# Designing a minibinder against a Ferrimicrobium response regulator

This site poses a mixed chemical problem: its exposed nonpolar side chains lie among arginines and acidic residues. A binder has to cover the greasy patches while accommodating charges of both signs, often side by side. The target is a response regulator transcription factor from Ferrimicrobium, possibly just one domain of it, and the binder is a helical miniprotein of 68 residues.

Target sequence: MATILLVTDSPELEEELASTLDADEHTLYALREGREVRAVAQEIQPDVVILDSQIGSMGGIAVCIDLRLEADAGRLEPTRIILLLDRRADVFTARRSGADGYLVKPLNLLMLSDAVETVLDGNLFLDNSYRPLDGSRAVEEASTLVADGK

Starting binder: SGEEEELEKEIEEVTAKIYDAVVKFIREKLGKKEFRKLKKFIEEALEKYGDPDIKDLLNLLEFYFENN

Backbone model:
Amino acid sequence: MATILLVTDSPELEEELASTLDADEHTLYALREGREVRAVAQEIQPDVVILDSQIGSMGGIAVCIDLRLEADAGRLEPTRIILLLDRRADVFTARRSGADGYLVKPLNLLMLSDAVETVLDGNLFLDNSYRPLDGSRAVEEASTLVADGK
Amino acid sequence: SGEEEELEKEIEEVTAKIYDAVVKFIREKLGKKEFRKLKKFIEEALEKYGDPDIKDLLNLLEFYFENN
């Protein structure tokens, strides 16, 4: 059992993830504003923060960088961070942000549970790795169904 | 095409430079003059490339300047 802070401005995503995390018996807090995350994290000291990359006021990657910089400065207790990405192209910046894991949408809920357990154990969850330069979208045009994806 | 791969590589290079500059700005607690210069650079890059990661870095820069 862990305390999880979920940050997304999608009510549908929040409900879907909350159902999965409640079934795993985690304590869940939810926010819809990225700019509020630092203050709430200081108050509740979550074991894991799950950040949707698409939050209108301040995106999840920016929040991840903020939390890491504050922890490095000693103003925040370090926390585990999982990013939810809309695109494989975001993986490059997500890796620089210092997140402990990332998942690319559409989400596999078994992978979400696995990602949470992995980062709680002190390990990284980076299985959705992508090399944009080598696997560019243009190269995949010749592949029929798969070319649509890159 | 090779042109798309070249553009993607260019965007990645610019984004990495912006990332390093924003982190430096925050860590060194740089002031108003440096904020204006960096913001202008990021805005020009955002206008040229339209990349969501560049937008996120601008948002982070503005967040720190507003709260410090």
């Amino acid at each position: 059992m862990a305390t999880i802070l979920l940050v997304t401005d999608s009510p549908e995503l929040e409900e879907e993830l909350a159902s999965t995390l409640d079934a795993d018996e985690h304590t869940l807090y939810a926010l819809r504003e990225g700019r509020e995350v630092r203050a709430v994290a200081q108050e509740i000291q979550p074991d894991v923060v799950i950040l949707d990359s698409q939050i209108g006021s301040m995106g999840g990657i920016a929040v991840c960088i903020d939390l890491r910089l504050e922890a490095d400065a000693g103003r925040l207790e370090p926390t585990r961070i999982i990013l939810l990405l809309d695109r494989r192209a975001d993986v490059f910046t997500a890796r620089r942000s210092g997140a402990d894991g990332y998942l690319v949408k559409p989400l596999n809920l078994l992978m979400l549970s696995d990602a949470v357990e992995t980062v709680l154990d002190g390990n990284l969850f980076l299985d959705n790795s992508y090399r944009p330069l080598d696997g560019s979208r243009a190269v995949e045009e010749a592949s029929t169904l798969v070319a649509d994806g890159k | 095409s090779g042109e798309e791969e070249e553009l993607e590589k260019e965007i990645e290079e610019v984004t990495a430079k912006i990332y390093d500059a924003v982190v430096k700005f925050i860590r060194e607690k740089l002031g108003k003059k440096e904020f204006r210069k960096l913001k202008k650079f990021i805005e020009e890059a955002l206008e040229k490339y339209g990349d969501p990661d560049i937008k996120d870095l601008l948002n982070l820069l503005e967040f720190y300047f507003e709260n410090n």

All structures and effects on binding here are a prediction model's plausible estimates, and none has been measured. Every mutation is in the binder, and each variant is made from the running best, initially the starting binder.

## 1. Tyr19→Lys and Pro52→Phe

What happens with Tyr19→Lys in helix 1 and Pro52→Phe in helix 3?

Result: The pair is strongly disfavored by the calculation, and the binder cannot be placed reliably. Tyr19 rests against target Ile65 and Arg96 and hydrogen-bonds to the latter's backbone, while Pro52 has no consistent partner. Trading a ring for a positive charge beside an arginine may be the problem.

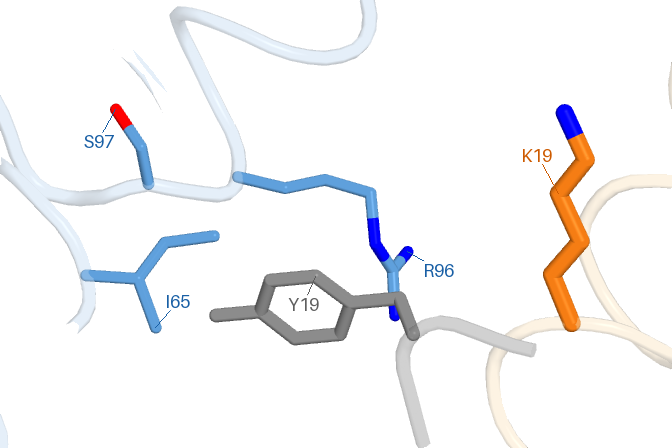
Tyr19→Lys laid onto the earlier pose, with the old side chain gray, the new one orange, and target Ile65, Arg96 and Ser97 blue. Throughout, dashed lines are the polar contacts of just the one model drawn; only those that persist from model to model count as bonds in the text.

## 2. Ile26→Ala, Tyr64→Arg and Phe65→Tyr

How does Ile26→Ala in helix 1 fare alongside Tyr64→Arg and Phe65→Tyr in helix 3?

Result: This variant is predicted to strengthen binding greatly and becomes the running best. Arg64 replaces tyrosine's hydrogen bonds to target Asp66 and Glu70 with salt bridges, plausibly outweighing repulsion from target Arg38 and Arg75. Ala26 still meets target Leu69, position 65 stays out of contact, and binder Asn68 gains a hydrogen bond to target Arg38. No single mutation can take the credit.

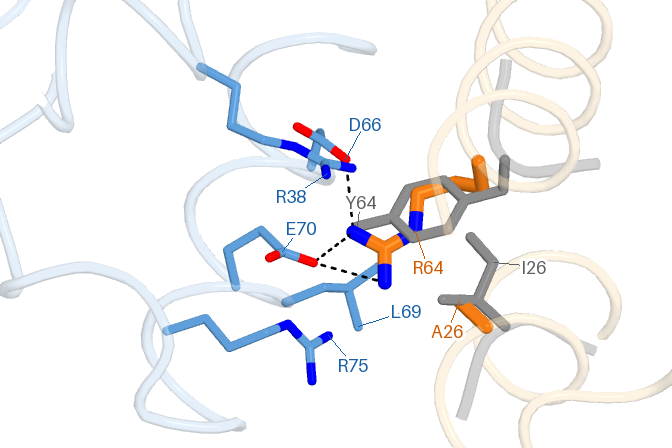
Tyr64→Arg and Ile26→Ala with target Arg38, Asp66, Leu69, Glu70 and Arg75.

## 3. Ala26→Leu, Asp53→Ile and Asp56→Leu

What follows from Ala26→Leu combined with Asp53→Ile and Asp56→Leu in helix 3?

Result: The variant is far inferior by the score. All three positions still touch the target, but nonpolar side chains cannot reproduce the hydrogen bonds from Asp53 to target Thr93 or from Asp56 to the backbone of target Gly59 and Ala62. Binder Glu66 also loses its salt bridge to target Arg35.

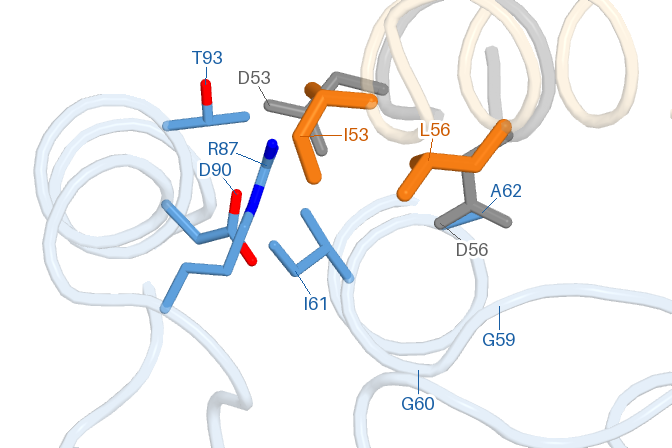
Asp53→Ile and Asp56→Leu with target Gly59, Ile61, Ala62, Asp90 and Thr93.

## 4. Leu57→Gln

Does Leu57→Gln, in helix 3, make a difference?

Result: It is predicted to be very harmful, leaving no dependable bound arrangement. Leu57 only grazes target Ile65, so direct contacts explain little. The leucine may instead support the binder's own hydrophobic core.

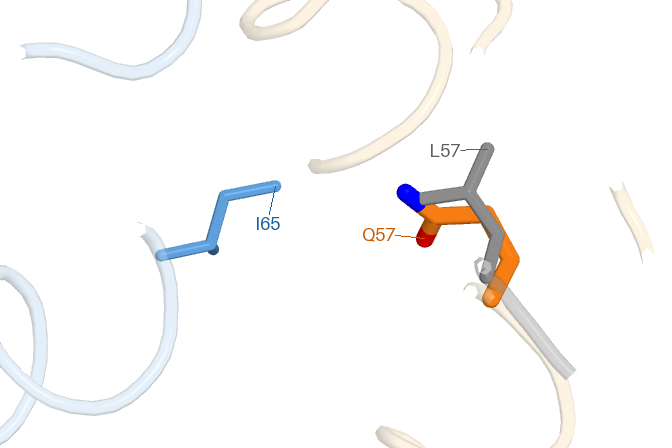
Leu57→Gln with target Ile65.

## 5. Asp20→His and Leu60→Phe

What is the effect of Asp20→His in helix 1 with Leu60→Phe in helix 3?

Result: Binding is predicted to weaken sharply. His20 hardly reaches target Arg96, with which aspartate forms a salt bridge. Phe60 keeps leucine's contacts with target Ala62, Ile65 and Asp66 and adds Leu69. The lost charge pair, the extra bulk or both could be responsible.

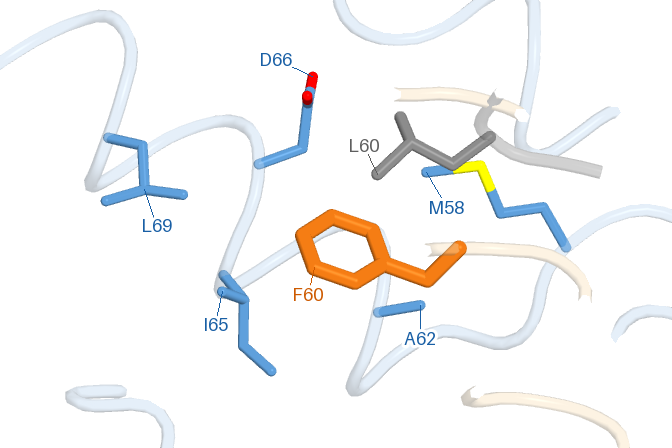
Leu60→Phe with target Ala62, Ile65, Asp66 and Leu69.

## 6. Arg64→Glu

How does the site respond to the charge reversal Arg64→Glu?

Result: The calculation disfavors it. Glu64 gains a salt bridge to target Arg38 but faces like charges at target Asp66 and Glu70, both partners of Arg64. The acids appear to matter more at this position.

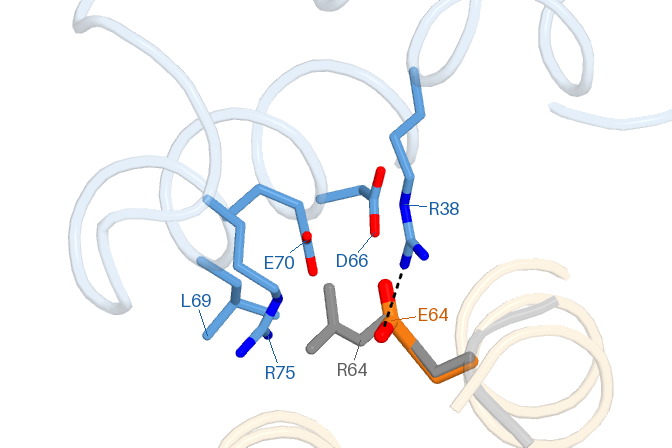
Arg64→Glu with target Arg38, Asp66, Glu70 and Arg75.

## 7. Tyr19→His and Arg27→Lys

What do Tyr19→His and Arg27→Lys, both in helix 1, do together?

Result: They are predicted to be helpful and are carried forward. His19 stays against target Ile65 and Arg96 without tyrosine's hydrogen bond, and Lys27 lies against target Leu69 where arginine paired with target Asp72. Elsewhere, binder Glu12, Ala16 and Asp53 gain contacts with target Phe92, Arg96 and Arg87 respectively, the last a salt bridge. A closer overall fit may repay the lost polar bonds.

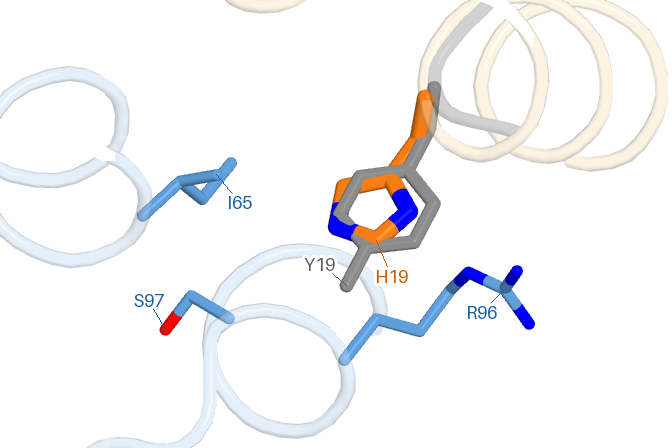
Tyr19→His with target Ile65, Arg96 and Ser97.

## 8. His19→Tyr and Pro52→Glu

How does His19→Tyr perform when paired with Pro52→Glu?

Result: By the score, this variant is inferior. Tyrosine recovers its hydrogen bond to the backbone of target Arg96, but Glu52 gives up the contact proline now makes with target Arg87. Binder Glu12, Ala16 and Ala26 also lose packing, which one hydrogen bond seemingly cannot offset.

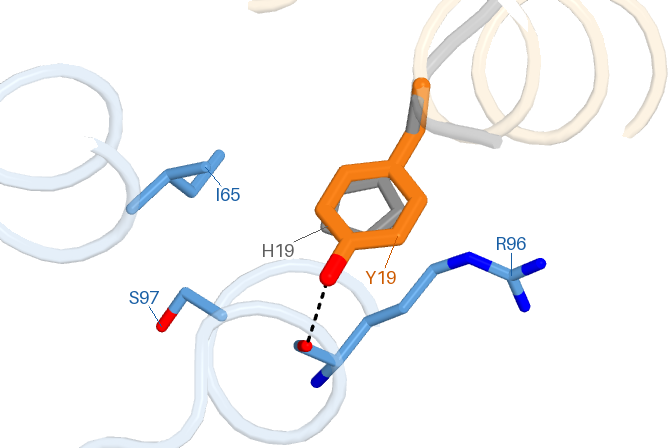
His19→Tyr with target Ile65, Arg96 and Ser97.

## 9. Glu8→Gln

Does removing a charge early in helix 1, through Glu8→Gln, matter?

Result: The mutation is favored by the calculation and joins the running best. Glu8 has no lasting contact and Gln8 merely brushes target Ala89, although binder Thr15 now meets target Thr93. The effect may be indirect, perhaps through less repulsion within this acidic helix.

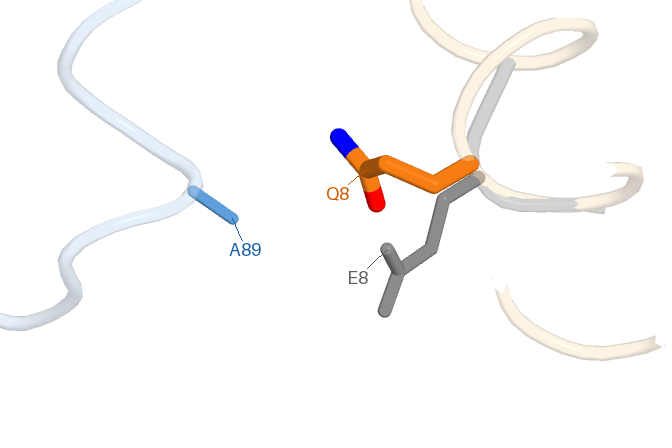
Glu8→Gln with target Ala89.

## 10. Leu60→Lys

What happens when Leu60→Lys puts a charge midway along helix 3?

Result: It is predicted to weaken binding severely, and no convincing complex emerges. Leu60 covers target Ala62, Ile65 and Asp66. Despite that nearby acid, burying a lysine against the nonpolar residues probably costs too much.

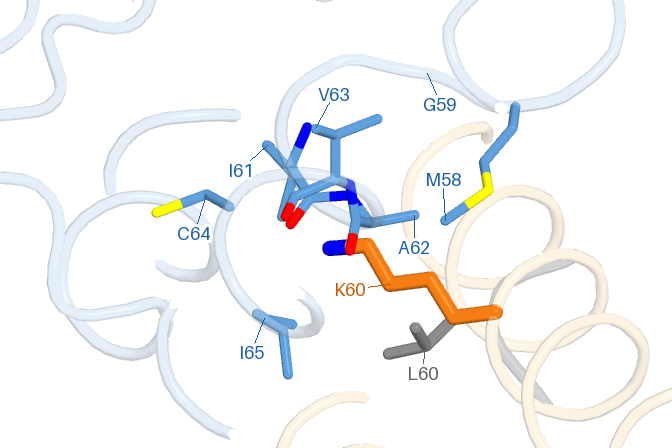
Leu60→Lys laid onto the earlier pose, with target Met58, Ile61, Ala62 and Ile65.

## 11. Val23→Trp, Asp53→Trp and Asn68→Glu

What comes of Val23→Trp in helix 1, Asp53→Trp in helix 3 and Asn68→Glu at the chain's end?

Result: The combination is predicted to be harmful. Trp23 presses against target Ile65, Arg68 and Leu69, where valine makes little contact. Trp53 spreads across more surface and hydrogen-bonds to target Asp90, but gives up the salt bridge to target Arg87 and the hydrogen bond to Thr93. Glu68 loses asparagine's bond to target Arg38. Added packing apparently fails to compensate.

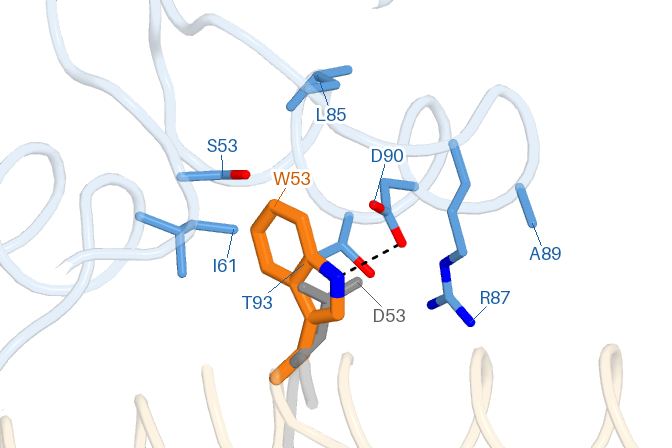
Asp53→Trp with target Ser53, Ile61, Leu85, Arg87, Asp90 and Thr93.

## 12. Glu12→Trp, Lys27→Trp and Leu60→Tyr

How do Glu12→Trp and Lys27→Trp in helix 1 fare with Leu60→Tyr?

Result: The calculation heavily disfavors them and finds no trustworthy placement. In the running best, Glu12 touches target Phe92, Lys27 touches target Leu69, and Leu60 covers the patch around target Ile65. The rings may be too large, though which one matters is unresolved.

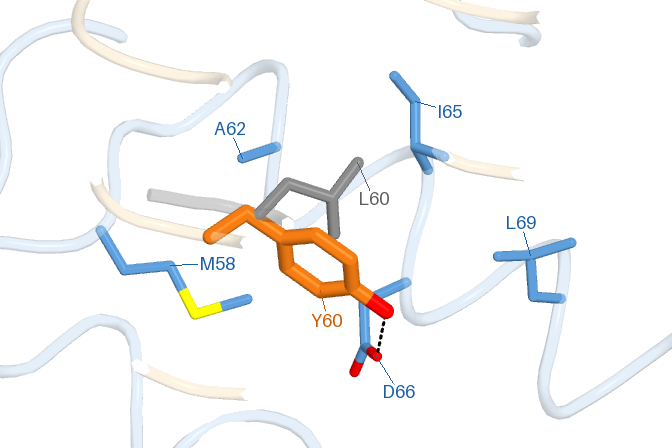
Leu60→Tyr with target Ala62, Ile65, Asp66 and Leu69.

## 13. Ala16→Ile and Phe63→Trp

What is the outcome of Ala16→Ile in helix 1 with Phe63→Trp in helix 3?

Result: The pair is inferior by the score. Trp63 keeps phenylalanine's partners, target Arg35, Arg38, Met58 and Asp66, while Ile16 retains target Arg96 but loses Phe92. Binder Thr15, Asp56 and Glu66 lose interactions too, suggesting that the larger side chains shift the helices.

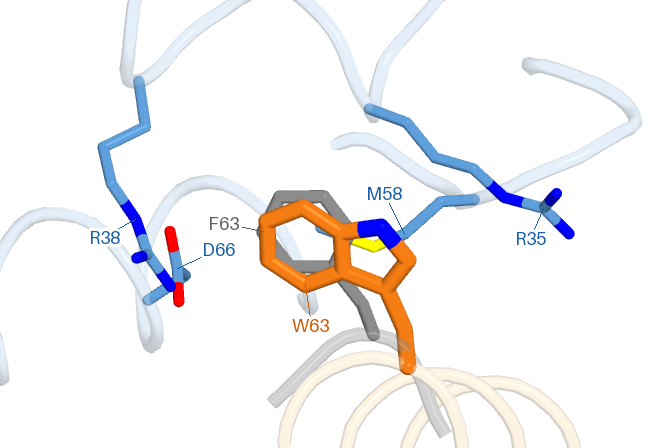
Phe63→Trp with target Arg35, Arg38, Met58 and Asp66.

## 14. Gln8→Glu, Ala26→Ile and Arg64→Tyr

What if Gln8→Glu, Ala26→Ile and Arg64→Tyr restore three starting residues?

Result: Binding is predicted to weaken greatly. Positions 8 and 26 keep their contacts, but Tyr64 finds no stable partner and binder Thr15 leaves target Thr93. Losing the salt bridges to target Asp66 and Glu70 is a likely contributor.

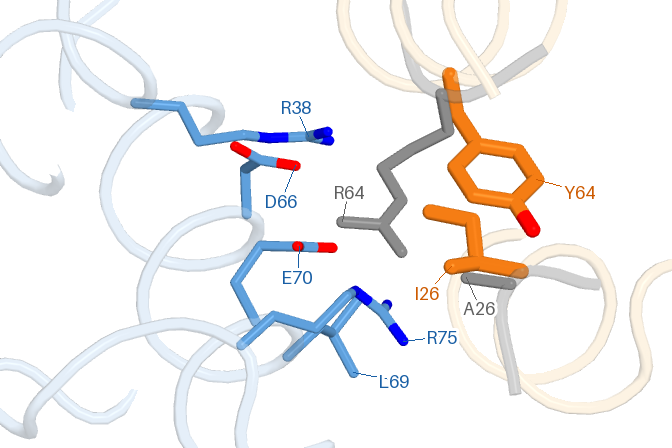
Arg64→Tyr and Ala26→Ile with target Asp66, Leu69 and Glu70.

## 15. Ala26→Val, Arg36→Leu and Phe41→Tyr

How does Ala26→Val do with Arg36→Leu and Phe41→Tyr in helix 2?

Result: These mutations are predicted to be harmless, with no clear gain, so the running best stays. Valine meets target Leu69 as alanine does, and neither helix 2 position engages the target before or after.

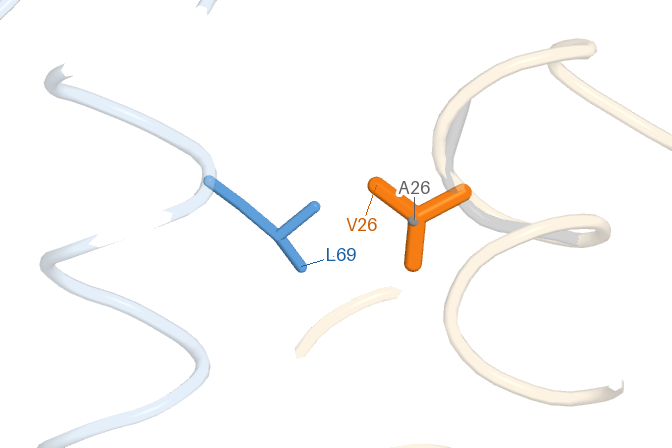
Ala26→Val with target Leu69, the old binder laid onto the new pose.

## 16. Asp20→Ser

What does Asp20→Ser do on its own?

Result: It is predicted to weaken binding. Short, neutral serine cannot maintain the salt bridge to target Arg96, and binder Ala16 and His19 lose their packing against that residue. The aspartate may hold the arginine in place for its neighbors.

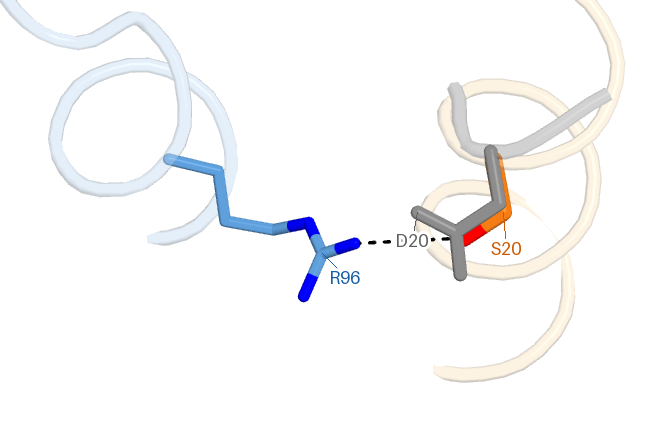
Asp20→Ser with target Arg96.

## 17. His19→Phe and Phe63→Asp

What follows from His19→Phe together with Phe63→Asp?

Result: The score marks this variant as far inferior. Phe19 keeps histidine's contacts and adds target Ser97. Asp63 forms salt bridges to target Arg35 and Arg38, but replaces a broad ring with a negative charge near target Asp66. Binder Asp56 also loses hydrogen bonds to the target backbone. These costs may outweigh the new charge pairs.

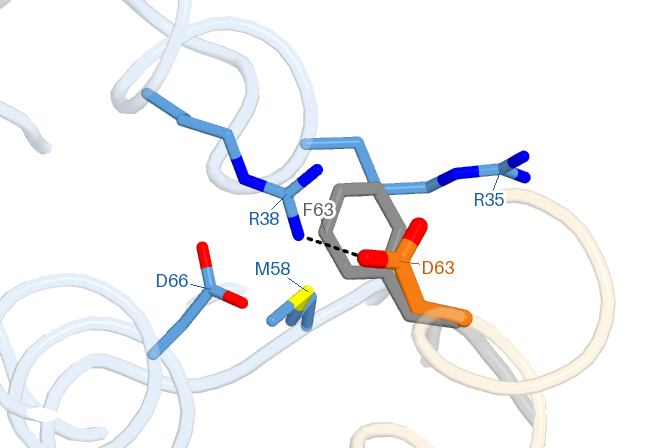
Phe63→Asp with target Arg35, Arg38, Met58 and Asp66, the old binder laid onto the new pose.

## 18. Ala26→Val, Arg64→Tyr and Asn68→Ser

How do Ala26→Val, Arg64→Tyr and Asn68→Ser compare with the running best?

Result: They are disfavored by the calculation. Val26 still touches target Leu69, Tyr64 offers target Asp66 and Glu70 hydrogen bonds in place of salt bridges, and Ser68 loses the bond to target Arg38. Since valine is tolerated in variant 15, the other two mutations are the likelier causes.

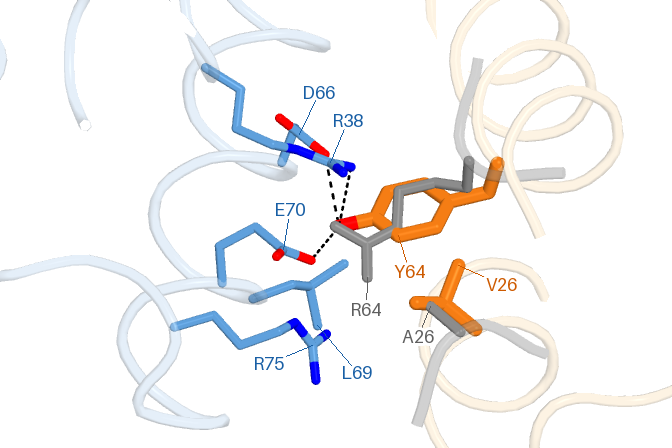
Arg64→Tyr and Ala26→Val with target Arg38, Asp66, Leu69 and Glu70.

## 19. Glu12→Met and Lys27→Asp

What is the effect of Glu12→Met with Lys27→Asp?

Result: The pair is predicted to be harmful. Met12 preserves the contact with target Phe92, but the shorter Asp27 scarcely reaches target Leu69. Binder Asn59 and Asn68 gain contacts while Thr15, Pro52 and Asp56 lose some, so no single cause stands out.

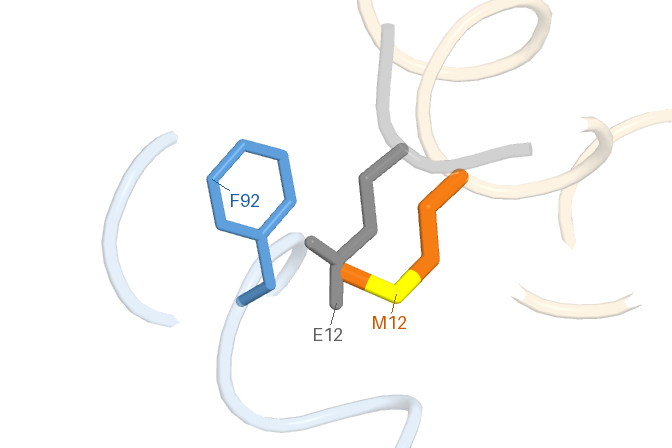
Glu12→Met with target Phe92.

## What this target wants from a binder

The overall best is variant 9, far superior to the start by the score and with a confidently predicted interface. It carries Glu8→Gln, Tyr19→His, Ile26→Ala, Arg27→Lys, Tyr64→Arg and Phe65→Tyr.

Final binder: SGEEEELQKEIEEVTAKIHDAVVKFAKEKLGKKEFRKLKKFIEEALEKYGDPDIKDLLNLLEFRYENN

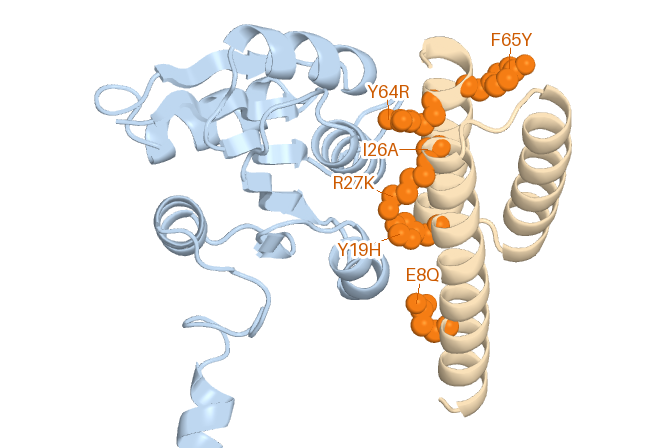
The final complex, with the target pale blue, the binder pale orange and side chains that differ from the start as orange spheres.

On binder helix 3, the predictions favor a nonpolar center: leucine at 60 over target Ala62 and Ile65, phenylalanine at 63 against target Met58 and the nearby arginines, and leucine kept at 57. Around it they favor matched polar groups. Arg64 pairs with target Asp66 and Glu70, Asp53 with target Arg87 and Thr93, and Asp56 with the target backbone, while Glu66 and the terminal Asn68 meet target Arg35 and Arg38.

On helix 1, they favor aspartate at 20 for target Arg96 and neutral glutamine at 8. Alanine at 16, histidine at 19, a small side chain at 26 and lysine at 27 also suit the modelled interface, though that evidence comes only from combined mutations.

The predictions argue against lysine at 60, glutamine at 57, an acid at 64 and removal of the acid at 20. Less directly, they discourage aromatic rings at 60, an acid at 63, and trading the aspartates at 53 and 56 for hydrophobic bulk.